# Mutational analysis of a nanobody against methionine sulfoxide reductase B1

The target is chloroplastic peptide methionine sulfoxide reductase B1 from Arabidopsis thaliana.

Target sequence: EAEKNEFASLSENEWKKRLTPEQYYITRQKGTERAFTGEYWNSKTPGVYNCVCCDTPLFDSSTKFDSGTGWPSYYQPIGNNVKTKLDLSIIFMPRQEVVCAVCNAHLGHVFDDGPRPTGKRYCLNSAALKLNALEKTRD

Starting nanobody, numbered sequentially rather than by an antibody scheme: QLQLVESGGGLVQAGGSMRLSCAASGTFIIVYMGWHRQAPGKQRELVAKIVRGRPTYDDSVKGRFTISRDNTKNTVYLQMNSLKVEDTAVYYCAAVPETSMGPFYWGQGTQVTVSS

This is the structural model for those sequences.
Amino acid sequence: EAEKNEFASLSENEWKKRLTPEQYYITRQKGTERAFTGEYWNSKTPGVYNCVCCDTPLFDSSTKFDSGTGWPSYYQPIGNNVKTKLDLSIIFMPRQEVVCAVCNAHLGHVFDDGPRPTGKRYCLNSAALKLNALEKTRD
Amino acid sequence: QLQLVESGGGLVQAGGSMRLSCAASGTFIIVYMGWHRQAPGKQRELVAKIVRGRPTYDDSVKGRFTISRDNTKNTVYLQMNSLKVEDTAVYYCAAVPETSMGPFYWGQGTQVTVSS
Repeated sequence: EAEKNEFASLSENEWKKRLTPEQYYITRQKGTERAFTGEYWNSKTPGVYNCVCCDTPLFDSSTKFDSGTGWPSYYQPIGNNVKTKLDLSIIFMPRQEVVCAVCNAHLGHVFDDGPRPTGKRYCLNSAALKLNALEKTRD
Repeated sequence: QLQLVESGGGLVQAGGSMRLSCAASGTFIIVYMGWHRQAPGKQRELVAKIVRGRPTYDDSVKGRFTISRDNTKNTVYLQMNSLKVEDTAVYYCAAVPETSMGPFYWGQGTQVTVSS
């Protein structure tokens, strides 16, 4: 089904009610958390990382890898649930911004220095994500 | 702007030792420092990294190479012992600052040649 557009039309005040100040800063104002301060940079818990704003599944833990950078990193998103946009906000350093395809939440950036099979490193803010952990019932 | 300057490369006989240094300029807090290498015709690959004081090594160099870091000088070192011909490559220093999601910052590289 096509997106209902309910998230794209929410006011900034409504987002502030739904999100913590840090989540709002990161996802709606394109902030960046400091390296090694987020919840997920070193998480190895199996599960699915959803958009904290709209709960869209974004990354499977099986694509998560240790980049050493202090931000959670993934080599592949789930389906087409993220989009990229050219980001010129840092002079002389163009980057590709990664946003949630449903609600346009800022997630982080993607680079070409990642591992096989994609060669991509999706470098994301933990504050933009919510891990839905798989319940461990046996090994 | 973060700049990295490597030194210490050169020619060494197999079985020998060499120490590489890489100094990072500026006042940025650097959260990742590491060494990568690129042999002729191959892709650049990680050799060793040190992140918040914890070293990690590629299996091919474990036990022979030691990475260390002097945070007061923003300098990372790679002590390479028991060198093999297959260690011949251009060695690149890499760094990531704490506050910037970006590509890795790279030095210009220093050639290490191990002769048999």

All structures and binding outcomes described here are computed predictions, and none has been measured.

## CDR3 and CDR1 near the target's loops

Compared with the starting design, the binder carrying F104R shows essentially no change in predicted affinity. In CDR3, Phe104 rests against target Thr69. Arginine keeps that contact and adds a hydrogen bond to the backbone of target Ser67, while contacts elsewhere are both gained and lost. The changes may offset one another, and the mutation is not kept.

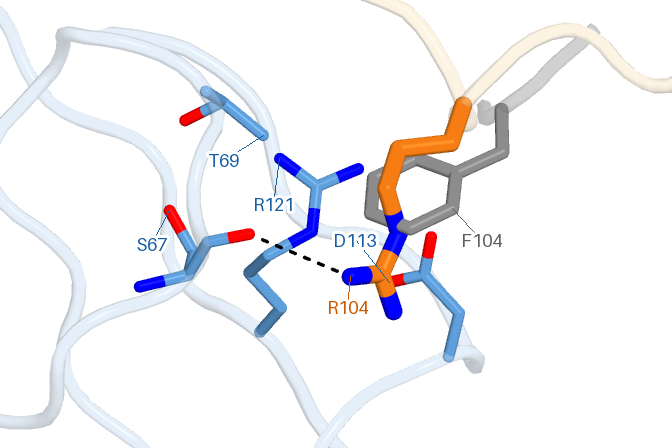
F104R beside target Ser67, Thr69, Asp113 and Arg121, with the old side chain gray, the new one orange and target residues blue. These views use one predicted model apiece and draw its polar contacts as dashes; the discussion ignores those that don't recur across predictions.

Versus the starting design, M101Q is predicted to bind about equally well. Met101 of CDR3 lies against target Thr32, Trp71, Cys123, Leu124 and Asn125. Glutamine gives up the last two but hydrogen-bonds to target His109 and the Cys123 backbone, suggesting that polar bonds can compensate for lost packing here. Methionine stays.

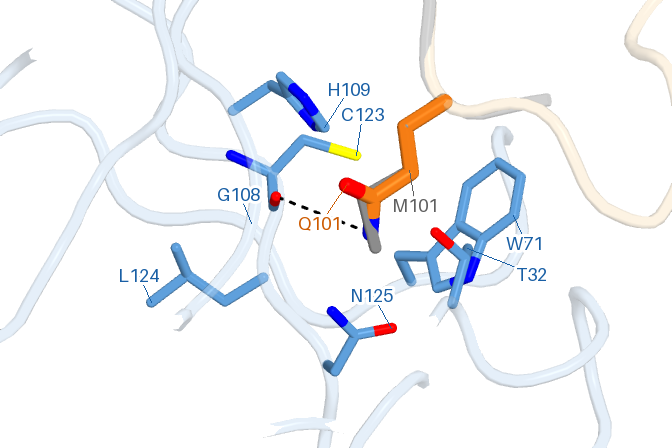
M101Q among target Thr32, Trp71, His109 and Cys123.

With Y32L, the modelled binder appears to hold the target just as tightly. Tyr32 of CDR1 covers target Gly68, which the shorter leucine scarcely reaches. The aromatic ring therefore seems to contribute little, and the starting sequence remains the best design so far.

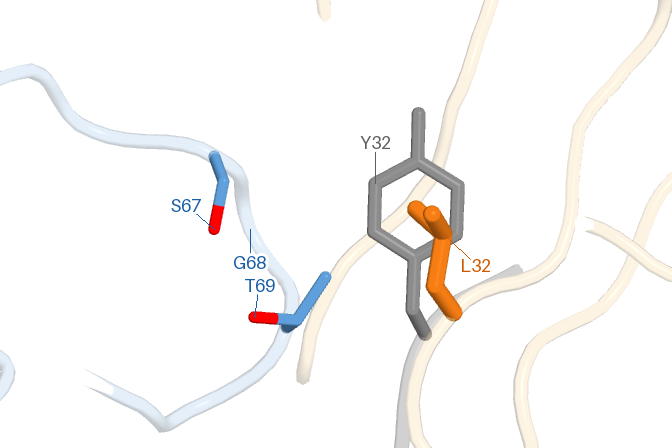
Y32L next to target Ser67, Gly68 and Thr69.

The M101D variant's engagement with the target is predicted to strengthen. Aspartate sheds much of methionine's packing but forms a salt bridge with target Arg95, hydrogen-bonds to Thr32 and touches His109. Elsewhere, binder Glu98 pairs with target Arg34, and binder Tyr105 meets target Met93. Since neutral glutamine brings no gain, the negative charge is a plausible cause. M101D is carried forward.

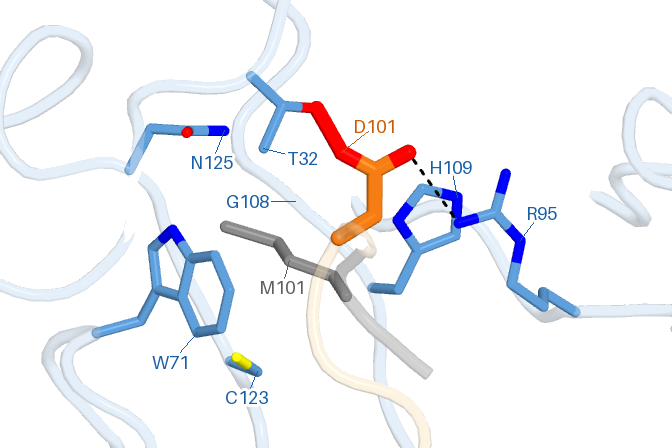
M101D among target Thr32, Trp71, Arg95 and His109.

## CDR3 against the target's strands

Added to the M101D design, F104R is expected to bind far worse. Binder Phe104 now contacts target Asp113 and Arg121 as well as Thr69, and with arginine there the complex cannot be modelled reliably. A positive charge near Arg121 may be unfavorable, which would explain why a previously neutral mutation is costly in this background. It is discarded.

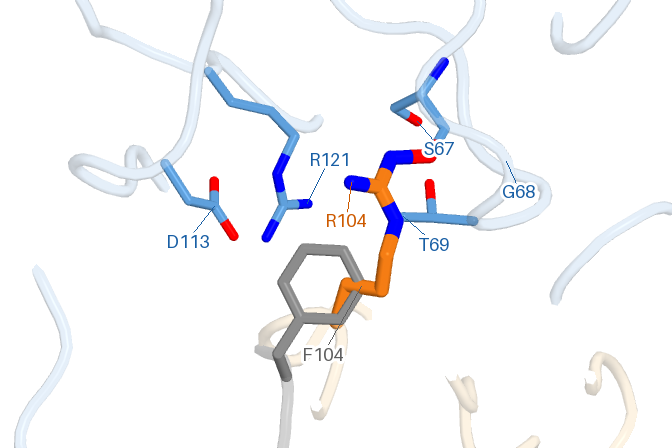
F104R in the M101D background, near target Thr69, Asp113 and Arg121.

Relative to the best design so far, the binder carrying G102Y shows a large loss of predicted affinity. The backbone of binder Gly102 hydrogen-bonds to target Arg121, whereas the tyrosine variant finds no convincing placement. The loop may need glycine's small size or backbone freedom, so glycine is retained.

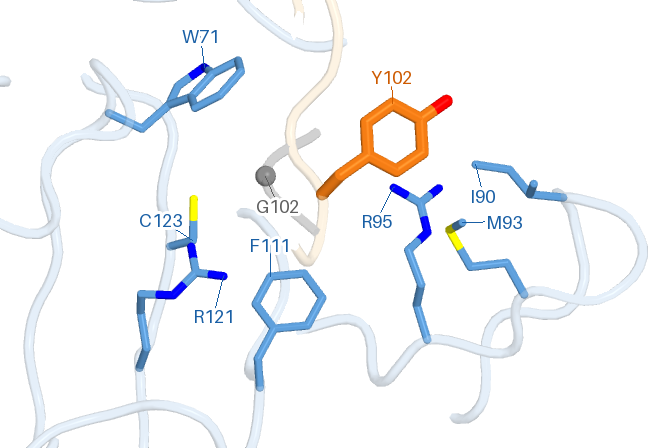
G102Y among target Trp71, Arg95, Phe111 and Arg121.

Against the M101D design, D101T is computed to bind far worse. Threonine touches target Thr32 and Trp71, hydrogen-bonds to His109 and reaches Arg95 through its own backbone, but it cannot form the salt bridge. This supports the inference that charge matters more here than polarity alone, and binder Asp101 stays.

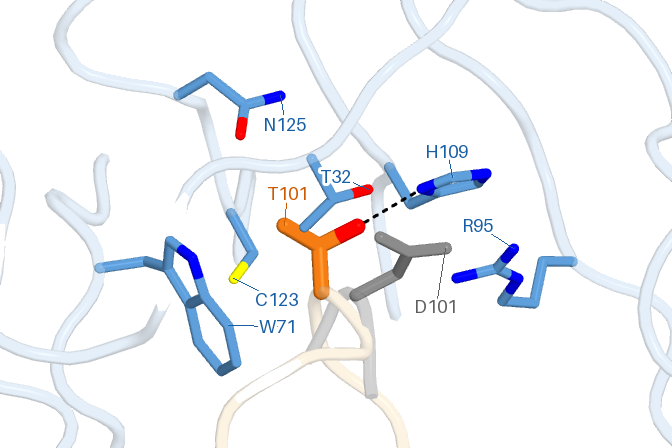
D101T beside target Thr32, Trp71, Arg95 and His109.

With P103A, the binder is predicted to grip the target more tightly. Binder Pro103 contacts target Met93 and Phe111, while alanine keeps only Phe111, and binder Phe104 loses touch with target Asp113. These losses do not explain the gain, although removing proline's constraint might let the loop settle more comfortably. M101D/P103A becomes the best design so far.

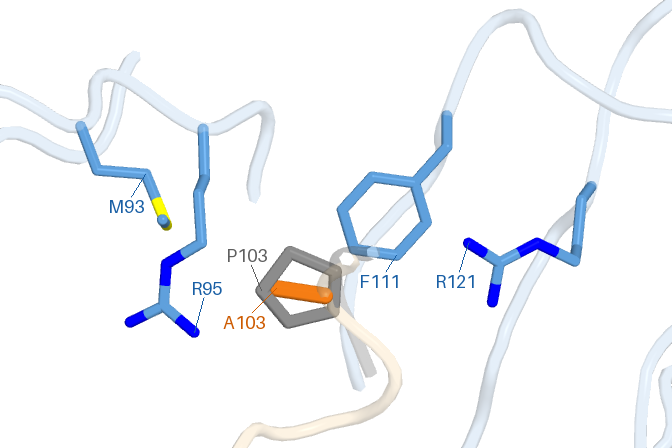
P103A near target Met93, Arg95, Phe111 and Arg121.

The F104W variant's modelled engagement with the target fades sharply. Tryptophan preserves phenylalanine's contacts with target Thr69 and Arg121 and adds a hydrogen bond to Asp113. However, binder Ser100 loses its backbone hydrogen bond to target Arg95, and binder Asp101 parts from target His109. The larger ring may displace the rest of the loop, and it is not adopted.

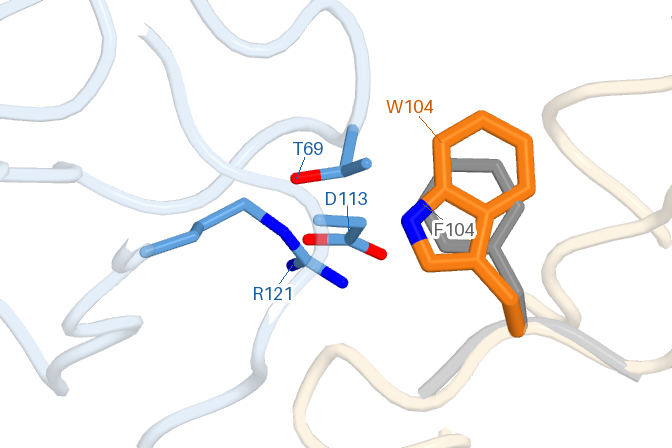
F104W against target Thr69, Asp113 and Arg121.

## The surface around target Phe36 and Trp71

The R52L variant is expected to bind slightly worse than M101D/P103A. Arg52 of CDR2 lies against target Phe36 and Trp41, but leucine reaches only Phe36. The salt bridge from binder Glu98 to target Arg34 also disappears, while binder Gln1 gains contact with target Ile91. Arginine's length and charge may better suit this aromatic patch, and it is kept.

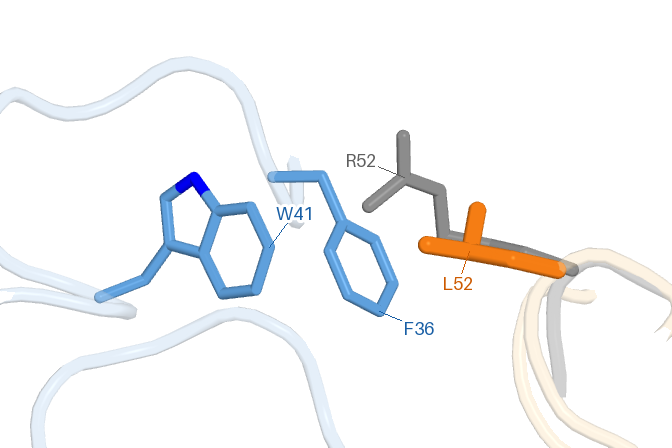
R52L beside target Phe36 and Trp41.

In comparison with the best design so far, the binder carrying V31I shows about the same computed affinity. Val31 of CDR1 touches target Ala35 and Phe36. Isoleucine meets target Trp71 instead, and binder Val96 loses its contacts with Trp71 and Thr69. Nonpolar packing seems to be redistributed without benefit, so valine remains.

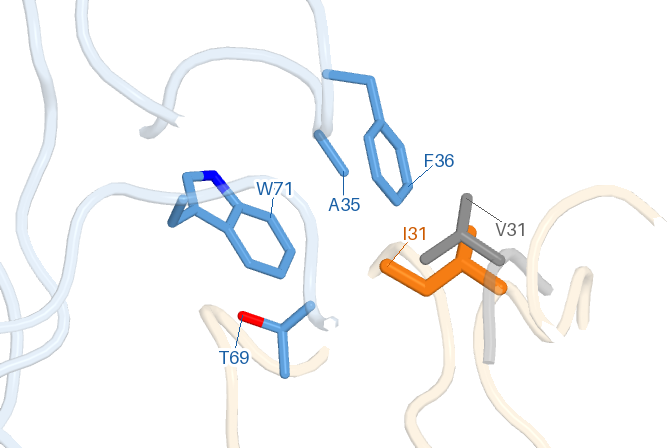
V31I among target Ala35, Phe36, Thr69 and Trp71.

Versus M101D/P103A, V96W is predicted to bind far worse. Val96, near the start of CDR3, sits against target Thr69 and Trp71, and no dependable binding arrangement emerges with tryptophan. The space probably cannot accommodate an indole ring, and the mutation is dropped.

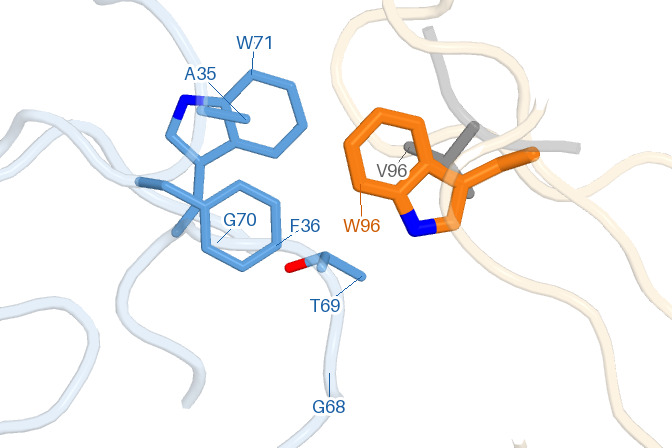
V96W near target Phe36, Thr69, Gly70 and Trp71.

## CDR3 from target Phe111 to Arg34

With A103L, the modelled binder appears to bind just as tightly as the best design so far. Leucine extends alanine's contact with target Phe111 to Met93 and Arg95. Other interactions lapse, including the backbone hydrogen bond from binder Ser100 to target Arg95, perhaps cancelling the added packing. The position evidently has room for a larger residue, but alanine stays.

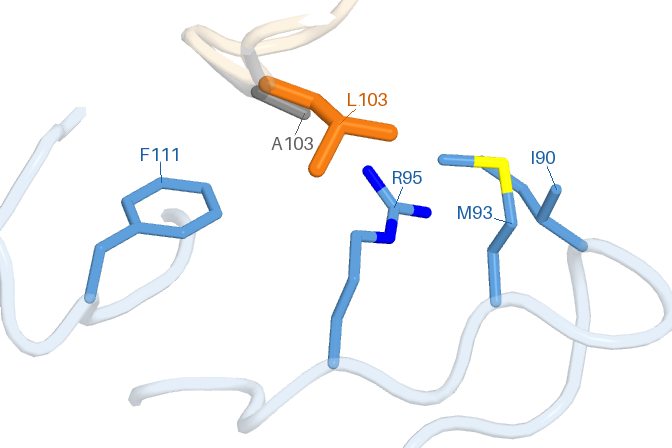
A103L among target Ile90, Met93, Arg95 and Phe111.

The T99V variant's predicted engagement with the target intensifies slightly. Binder Thr99 only grazes target Thr32, Arg34 and Trp71, whereas valine, with a methyl in place of the hydroxyl, settles against Arg34. Binder Phe104 regains target Asp113, although binder Glu98 loses its salt bridge. Packing on the nonpolar part of Arg34 may supply the small gain, and T99V is carried forward.

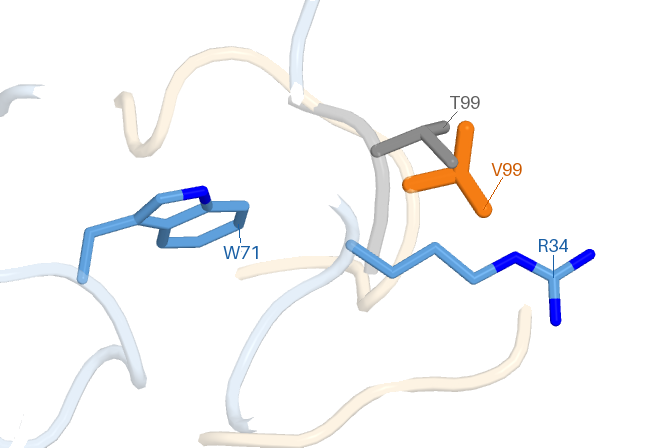
T99V beside target Arg34 and Trp71.

In this new background, the F104V variant is expected to bind far worse. Binder Phe104 spans target Thr69, Asp113 and Arg121, and with valine the prediction yields no trustworthy complex. A short, branched side chain probably cannot cover the same surface, so phenylalanine is retained.

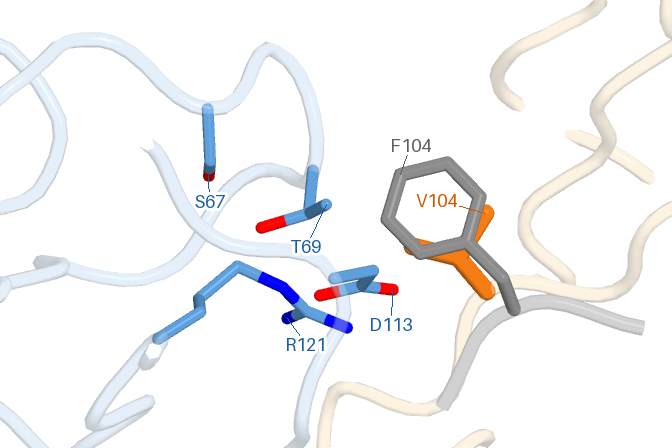
F104V near target Ser67, Thr69, Asp113 and Arg121.

Compared with the best design so far, the binder carrying E98L shows a loss of predicted affinity. Leucine keeps glutamate's contact with target Arg34 and its backbone hydrogen bond to target Ala35, and adds packing on Ala35. Yet binder Val31, Val96 and Phe104 lose contact with target Ala35, Thr69 and Arg121, respectively. The cost may lie in this wider loosening, and glutamate stays.

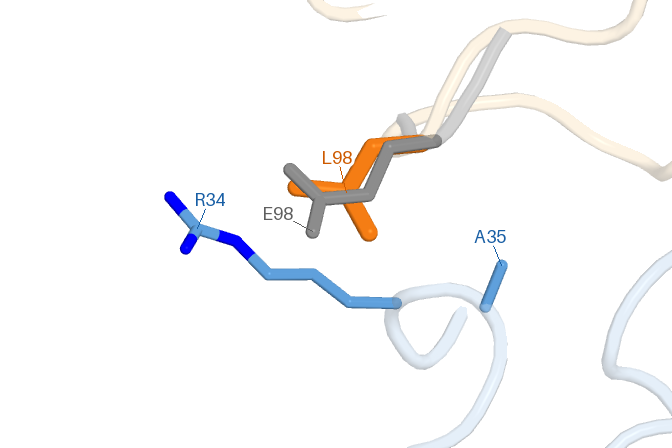
E98L beside target Arg34 and Ala35.

## The interface as a whole

The best design overall is T99V/M101D/P103A. It is predicted to bind far better than the starting nanobody, with moderate confidence in the modelled interface.

Final sequence: QLQLVESGGGLVQAGGSMRLSCAASGTFIIVYMGWHRQAPGKQRELVAKIVRGRPTYDDSVKGRFTISRDNTKNTVYLQMNSLKVEDTAVYYCAAVPEVSDGAFYWGQGTQVTVSS

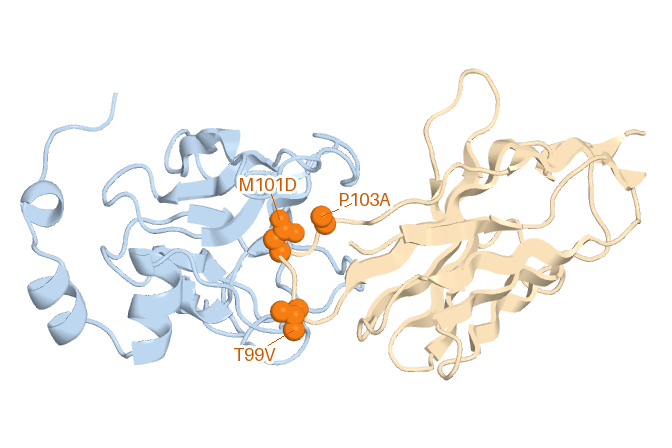
The final complex, with the target pale blue, the binder pale orange and the side chains of T99V/M101D/P103A as orange spheres.

The predictions favor an interface carried mainly by the binder's CDR3. They call for aspartate at 101 to pair with target Arg95, glycine at 102 with its backbone bonded to target Arg121, and phenylalanine at 104 across target Thr69 and Arg121. At 103, facing target Phe111, alanine is preferred to proline, and leucine does about as well as alanine. Beside target Arg34, glutamate is favored over leucine at 98, and valine slightly over threonine at 99.

Around this core, the models favor a compact binder Val96 against target Thr69 and Trp71 and, mildly, binder Arg52 against target Phe36 and Trp41. CDR1 positions 31 and 32 tolerate the nonpolar replacements tried. The changes to avoid are bulky aromatics at 96 or 102, loss of the negative charge at 101 and, once Asp101 is present, replacement of Phe104 with arginine, tryptophan or valine.